User: The target is a PH domain-containing protein from Mycobacterium, possibly just one domain of it: MQKNQDPAAVACALTASDRAARIAWIEQLNATALDGYRRDGCRIRLRYRPEAAARARELVRRERQCCPFLHFDTEEDDDAFVVTIDAPTGLAADADALFAPYTRSGGHE

The starting binder is a nanobody: EVQLVESGGGVVQPGGSLRLSCVASRITYSIEMAAWYRQTPGNQRDWLATIATNGGAVYADSVKGRFTVSRDNAKNTVYLQMNSLRPEDTALYYCRDLYYDYWGQGTLVTVSS

Predicted structure:
Amino acid sequence: MQKNQDPAAVACALTASDRAARIAWIEQLNATALDGYRRDGCRIRLRYRPEAAARARELVRRERQCCPFLHFDTEEDDDAFVVTIDAPTGLAADADALFAPYTRSGGHE
Amino acid sequence: EVQLVESGGGVVQPGGSLRLSCVASRITYSIEMAAWYRQTPGNQRDWLATIATNGGAVYADSVKGRFTVSRDNAKNTVYLQMNSLRPEDTALYYCRDLYYDYWGQGTLVTVSS
Repeated sequence: MQKNQDPAAVACALTASDRAARIAWIEQLNATALDGYRRDGCRIRLRYRPEAAARARELVRRERQCCPFLHFDTEEDDDAFVVTIDAPTGLAADADALFAPYTRSGGHE
Repeated sequence: EVQLVESGGGVVQPGGSLRLSCVASRITYSIEMAAWYRQTPGNQRDWLATIATNGGAVYADSVKGRFTVSRDNAKNTVYLQMNSLRPEDTALYYCRDLYYDYWGQGTLVTVSS
């Protein structure tokens, strides 16, 4: 067991979490609220139900603090809250790994 | 259990240079995407640089041109070369494996005259 780092220091921007807690929170949000996603190269768009907009904004807030090398945009209308995430081209070789936390539980295969 | 281990911190004068190293605590773990962060007391960790598995790198504006992240995959080591150091660079420096979110305990850099 890792000895007693401050949760904020461990999670960077996620304040209460190591990796498992961060991933669990994202997966629970997406299992209940993510309608789907579309990946295009170094960009992924996550479509959330409009009633989940507050939680999706919190996702963006947390992930921006921890991962500022990713670029996050949001769009909202009556039908959806959409989060767009861009990985910089300098990290393109690992874009799959960078986006994996955002797509795991919403897998509509 | 895997932890990252940072080394190379110390005390330097303004304008000086240091090279930090980051290795894994277990020889069987190959470091994936990696990033460097730093933290001052009372503040959240600031991102500095990220390096992809193929060596592609991106930098925060605050360190671009002064810091260089690199890796030697044969040695399973990630580096942060820090040049033109300023007192504002005084911080605890952390290495992070972005694939598994492994962190180290940090290495202290102090820049003072």

What is the site like?

Expert: It spans target helices bearing Arg22, Asp94 and Ala97, and loops bearing Phe69 and Leu91. All structures and outcomes here are computed, not measured. Numbering is sequential along each chain, without an antibody scheme. Each trial edits the best binder so far, called the baseline.

User: Does isoleucine in place of Thr53 impair binding?

Expert: Yes, predicted binding is impaired. This CDR2 residue keeps its packing and backbone hydrogen bond to target Asp94, but the pose shifts and the side-chain hydrogen bond disappears. The hydroxyl probably matters.

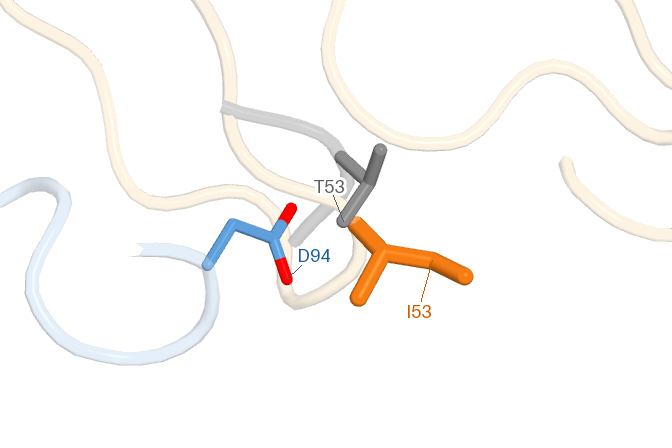
Isoleucine in place of Thr53 beside target Asp94, with the old side chain gray, the new orange and target residues blue. The close-ups each come from a single predicted structure, whose polar contacts are dashed; the text goes by what most predictions agree on, which may be fewer bonds.

User: Does aspartate in place of Thr50 tend to improve or spoil binding?

Expert: It spoils predicted binding badly. Thr50 in CDR2 rests against target Leu91, and the variant has no reliable pose. Burying a charge against that hydrophobic surface is probably costly.

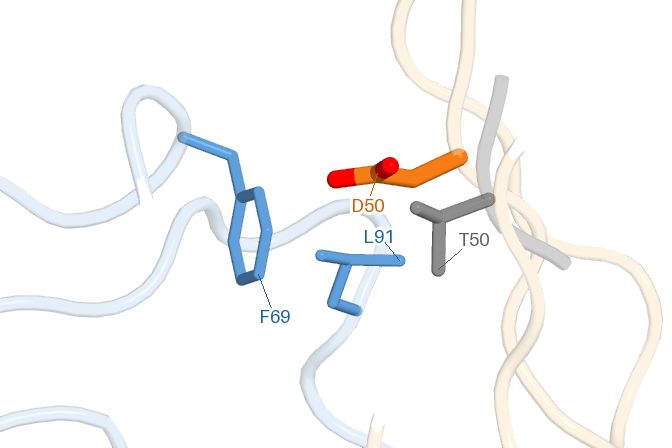
Aspartate in place of Thr50, near target Phe69 and Leu91.

User: True or false: lysine in place of Gly56, with glycine in place of Tyr99, weakens binding.

Expert: True, it is predicted to weaken. Position 56 in CDR2 only grazes the target either way. The pose shifts, and both CDR3 position 99 and binder Met33 lose contact with target Ala97. Removing the ring is a plausible cause, though neither edit is isolated.

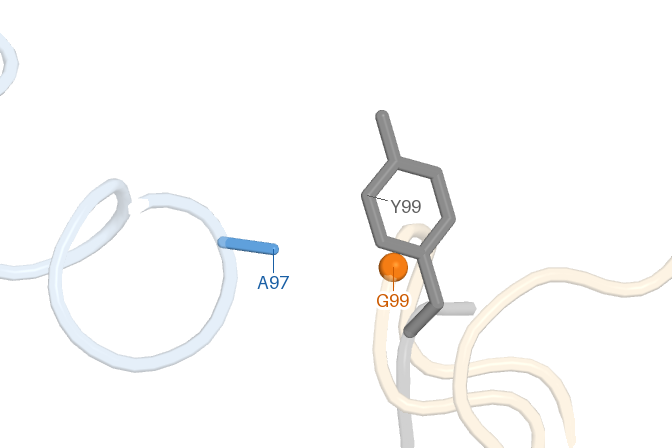
Glycine in place of Tyr99, near target Ala97.

User: Does leucine in place of Met33 impair binding?

Expert: No, it improves predicted binding and joins the baseline. In a shifted pose, this CDR1 residue still meets target Asp94 and Leu98 but leaves Ala97. The contacts alone don't explain the gain.

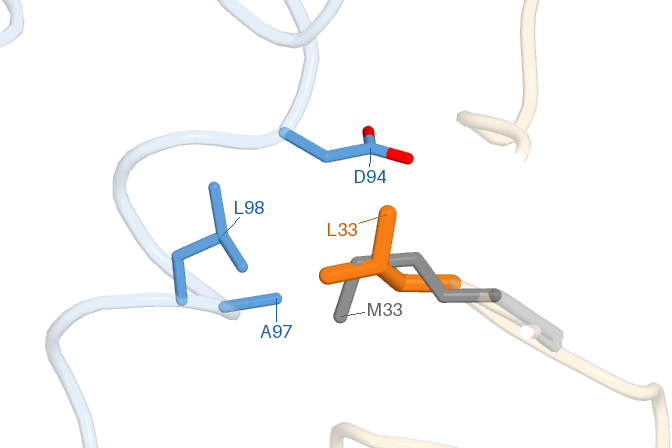
Leucine in place of Met33, near target Asp94, Ala97 and Leu98.

User: Does tryptophan in place of Thr50 improve or spoil binding?

Expert: It spoils modelled binding severely. Threonine's fit against target Leu91 gives way to an uncertain pose. Taken with the aspartate result, this suggests a need for something small and uncharged.

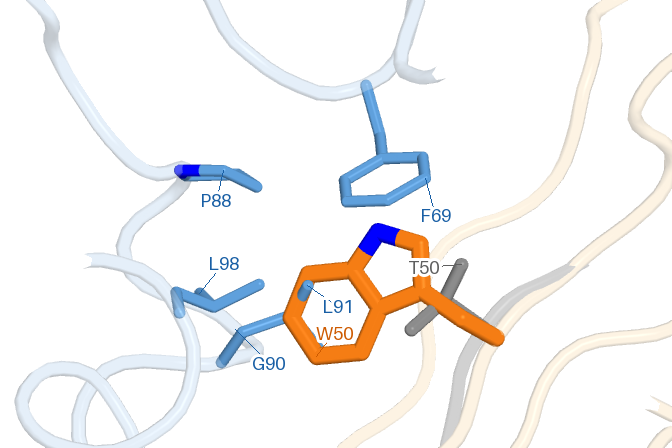
Tryptophan in place of Thr50, laid onto the earlier pose near target Phe69, Pro88 and Leu91.

User: True or false: glutamine in place of Glu32, with phenylalanine in place of Tyr99, weakens binding.

Expert: False, predicted binding strengthens, and both edits are kept. Position 32 in CDR1 has no lasting contact before or after. With the pose shifted, Phe99 retains packing on target Ala97 and a backbone hydrogen bond to Arg104, and also reaches target Ala100. A less polar ring may suit those alanines, but credit belongs to the pair.

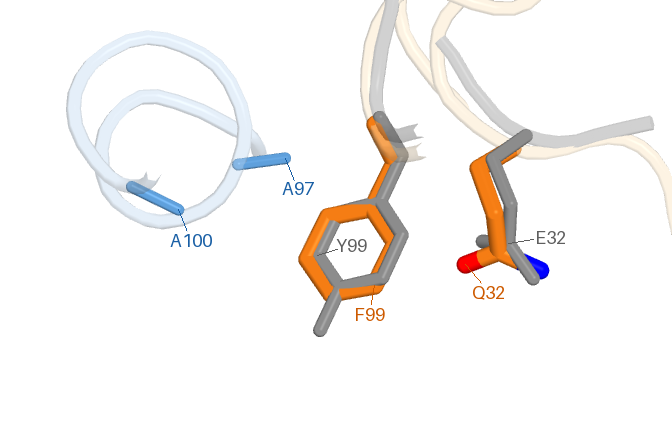
Phenylalanine in place of Tyr99 and glutamine in place of Glu32, with target Ala97 and Ala100.

User: Does serine in place of Asn54 impair binding?

Expert: Yes, predicted binding is greatly impaired. This CDR2 residue trades packing on target Ala93 for a hydrogen bond to Asp94, while binder Arg45 loses target Leu14. The new bond apparently cannot repay the lost packing.

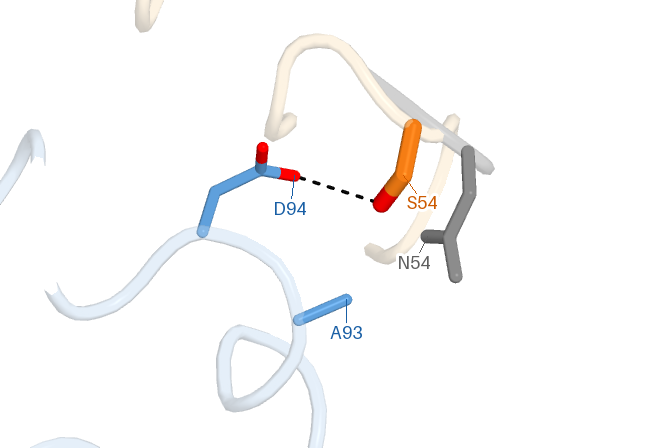
Serine in place of Asn54, near target Ala93 and Asp94.

User: Is serine in place of Arg96 likely to improve or spoil binding?

Expert: It improves predicted binding and enters the baseline. Arg96 in CDR3 hydrogen-bonds to the backbone of target Cys66 but sits near the like charge of target Arg22. Serine makes no steady contact, so relief of repulsion may be the benefit. As the pose shifts, binder Gln44 and Arg45 engage target Gln65, and binder Thr50 meets target Phe69. However, binder Asp101 loses its salt bridge to Arg22, and Arg45 leaves target Leu14.

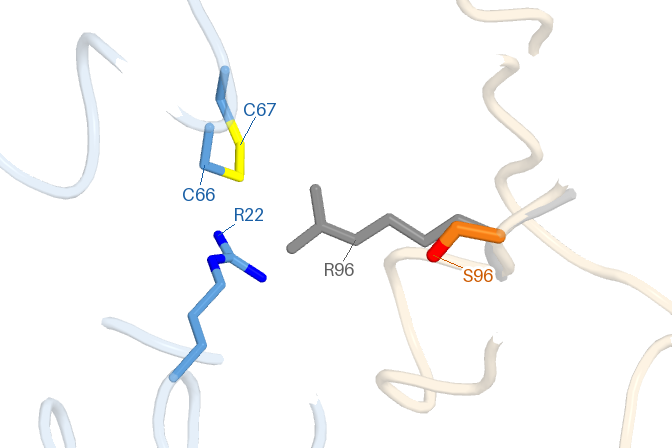
Serine in place of Arg96, near target Arg22, Cys66 and Cys67.

User: True or false: proline in place of Ala57 weakens binding.

Expert: True, predicted binding becomes far weaker. Alanine only brushes target Gly90 and Leu91, and proline holds no contact, but its rigid backbone may reshape CDR2. Hydrogen bonds to target Asp94 pass from binder Thr53 to Asn54 and Gly55, and binder Ala52 loses target Leu91.

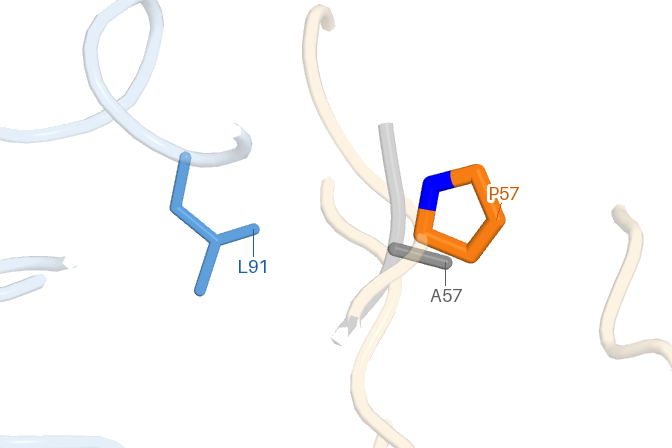
Proline in place of Ala57, near target Leu91.

User: Does leucine in place of Phe99 impair binding?

Expert: Yes, computed binding drops sharply. Leucine keeps target Ala97 but loses Ala100 and the backbone bond to Arg104. The pose shifts, parting binder Gln44 and Arg45 from target Gln65. Hydrophobicity seems insufficient without the ring's reach.

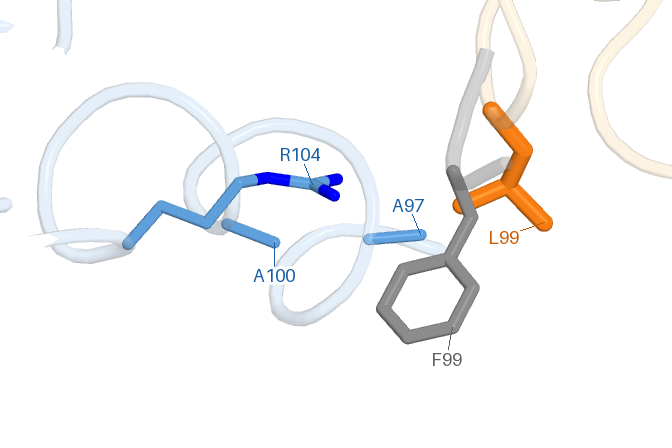
Leucine in place of Phe99, near target Ala97, Ala100 and Arg104.

User: Does valine in place of Ile51 tend to improve or spoil binding?

Expert: It seems to do neither in the predictions, so the baseline keeps isoleucine. Either CDR2 side chain only skims target Leu91, which may explain the tolerance. Binder Asp101 gains contact with target Ala20, without evident benefit.

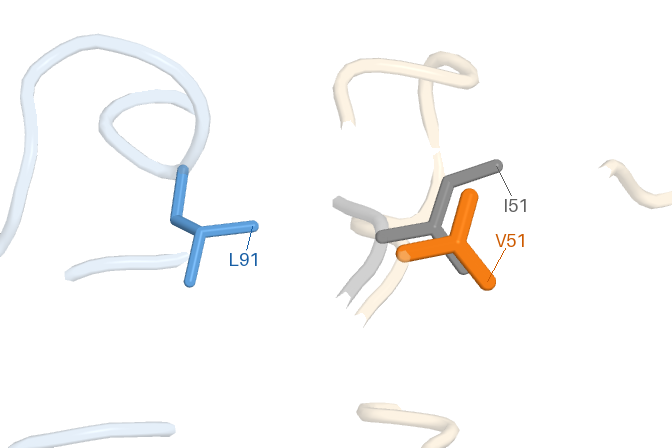
Valine in place of Ile51, near target Leu91.

User: True or false: isoleucine in place of Gly56, with tryptophan in place of binder Leu98, weakens binding.

Expert: True, it is predicted to be much weaker, and no dependable pose emerges. In the baseline, Gly56 grazes target Gly90 and Leu91, while the CDR3 leucine lies against target Phe69. Added bulk could crowd either spot, and the effects cannot be separated.

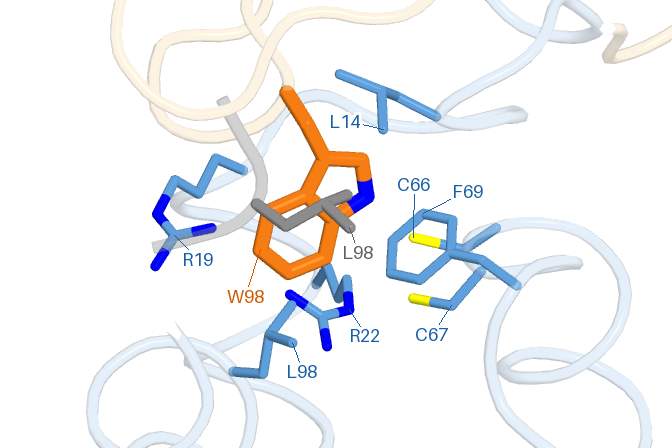
Tryptophan in place of binder Leu98, near target Arg22, Cys66 and Phe69.

User: Does isoleucine in place of Tyr100, with glutamine in place of Asp101, impair binding?

Expert: Yes, modelled binding is impaired. Asp101 packs against target Ile23 and Tyr100 brushes it, whereas their replacements make only glancing contacts around target Arg19. The shifted pose adds packing elsewhere, including binder Tyr102 on target Ala16, but breaks hydrogen bonds from binder Tyr37 and Gln44 to target Cys66 and Gln65. Those losses may outweigh the gains.

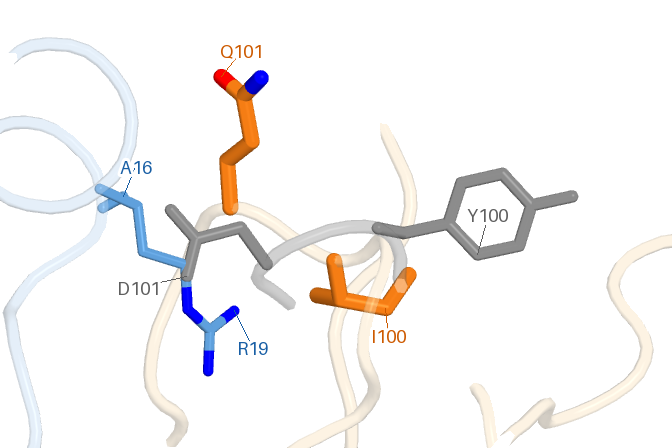
Glutamine in place of Asp101 and isoleucine in place of Tyr100, near target Ala16 and Arg19, with the old binder laid onto the new pose.

User: Does phenylalanine in place of Tyr100, with asparagine in place of Asp101, improve or spoil binding?

Expert: The pair spoils predicted binding badly. Both CDR3 positions move from target Ile23 toward Arg19, and binder Gln44 and Arg45 lose target Gln65. Even conservative edits here appear able to displace the framework.

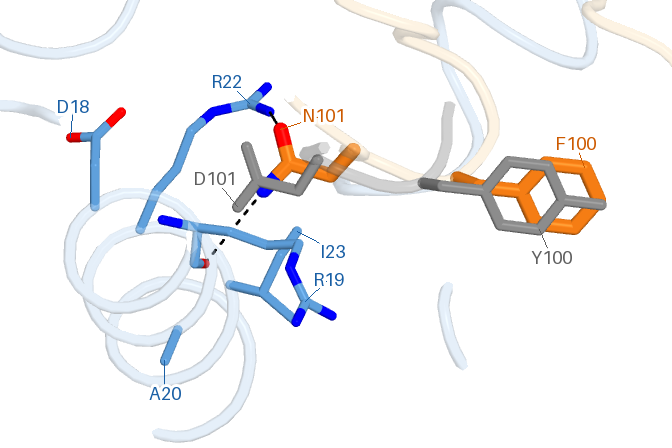
Asparagine in place of Asp101 and phenylalanine in place of Tyr100, near target Arg19, Arg22 and Ile23.

User: True or false: tyrosine in place of Asp101, with aspartate in place of Tyr102, weakens binding.

Expert: True, expected binding is far weaker. Position 101 moves from target Ile23 to Leu14, and position 102, previously without steady contact, hydrogen-bonds to the backbone of target Ala16. The shifted pose again gives up the framework contacts with target Gln65, a likely cost.

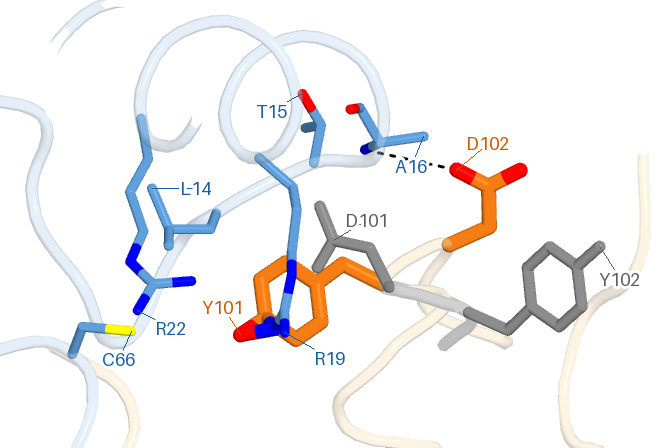
Tyrosine in place of Asp101 and aspartate in place of Tyr102, near target Leu14 and Ala16, with the old binder laid onto the new pose.

User: Does asparagine in place of Ala52 impair binding?

Expert: Yes, predicted binding suffers greatly. Ala52 in CDR2 nestles against target Leu91 and Asp94, while asparagine hydrogen-bonds to Asp94 and leaves Leu91. The pose shifts, binder Thr50 loses target Phe69, and binder Arg45 and Thr53 lose their backbone bonds to the target. The space probably suits a smaller side chain.

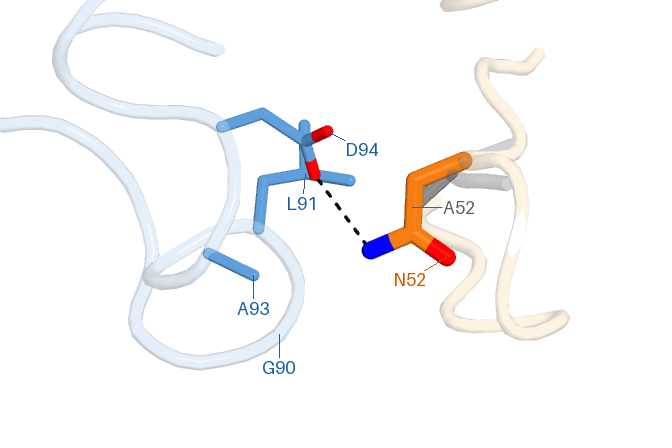
Asparagine in place of Ala52, near target Leu91 and Asp94, with the old binder laid onto the new pose.

User: Which design is best overall?

Expert: It is the one carrying Gln32, Leu33, Ser96 and Phe99: EVQLVESGGGVVQPGGSLRLSCVASRITYSIQLAAWYRQTPGNQRDWLATIATNGGAVYADSVKGRFTVSRDNAKNTVYLQMNSLRPEDTALYYCSDLFYDYWGQGTLVTVSS

Its predicted binding is far better than the starting design's, and its interface is modelled with confidence.

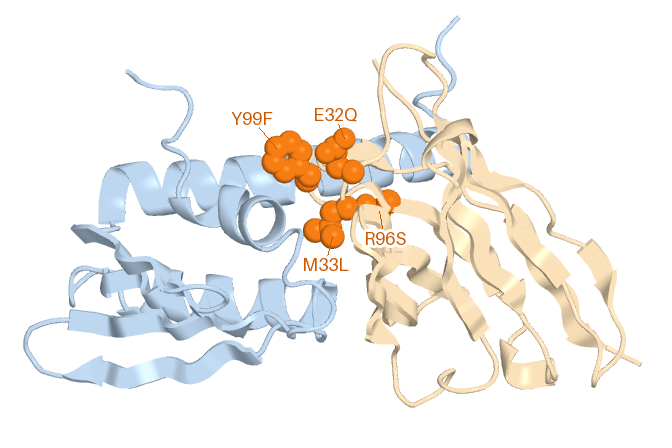
The final complex, with the target pale blue, the binder pale orange and side chains that differ from the start as orange spheres.

User: What does this target want from a binder?

Expert: The predictions favor uncharged packing over target Phe69 and Leu91, supplied by binder Trp47, Thr50, Ala52, Val58 and Leu98, with positions 50 and 52 kept small. Nearby, they favor binder Thr53's hydroxyl on target Asp94, binder Asn54 against target Ala93, and binder Leu33 against target Leu98. An aromatic ring at binder position 99 suits target Ala97 and Ala100.

They also favor a small neutral residue at binder position 96, and a pose that keeps framework Tyr37, Gln44 and Arg45 hydrogen-bonded to target Cys66 and Gln65. Binder Asp101 seems worth keeping, though it is only ever changed alongside a neighbor.

In the binder, they disfavor arginine at 96, charge or bulk at 50, proline at 57, and new hydrogen bonds gained at the expense of existing packing.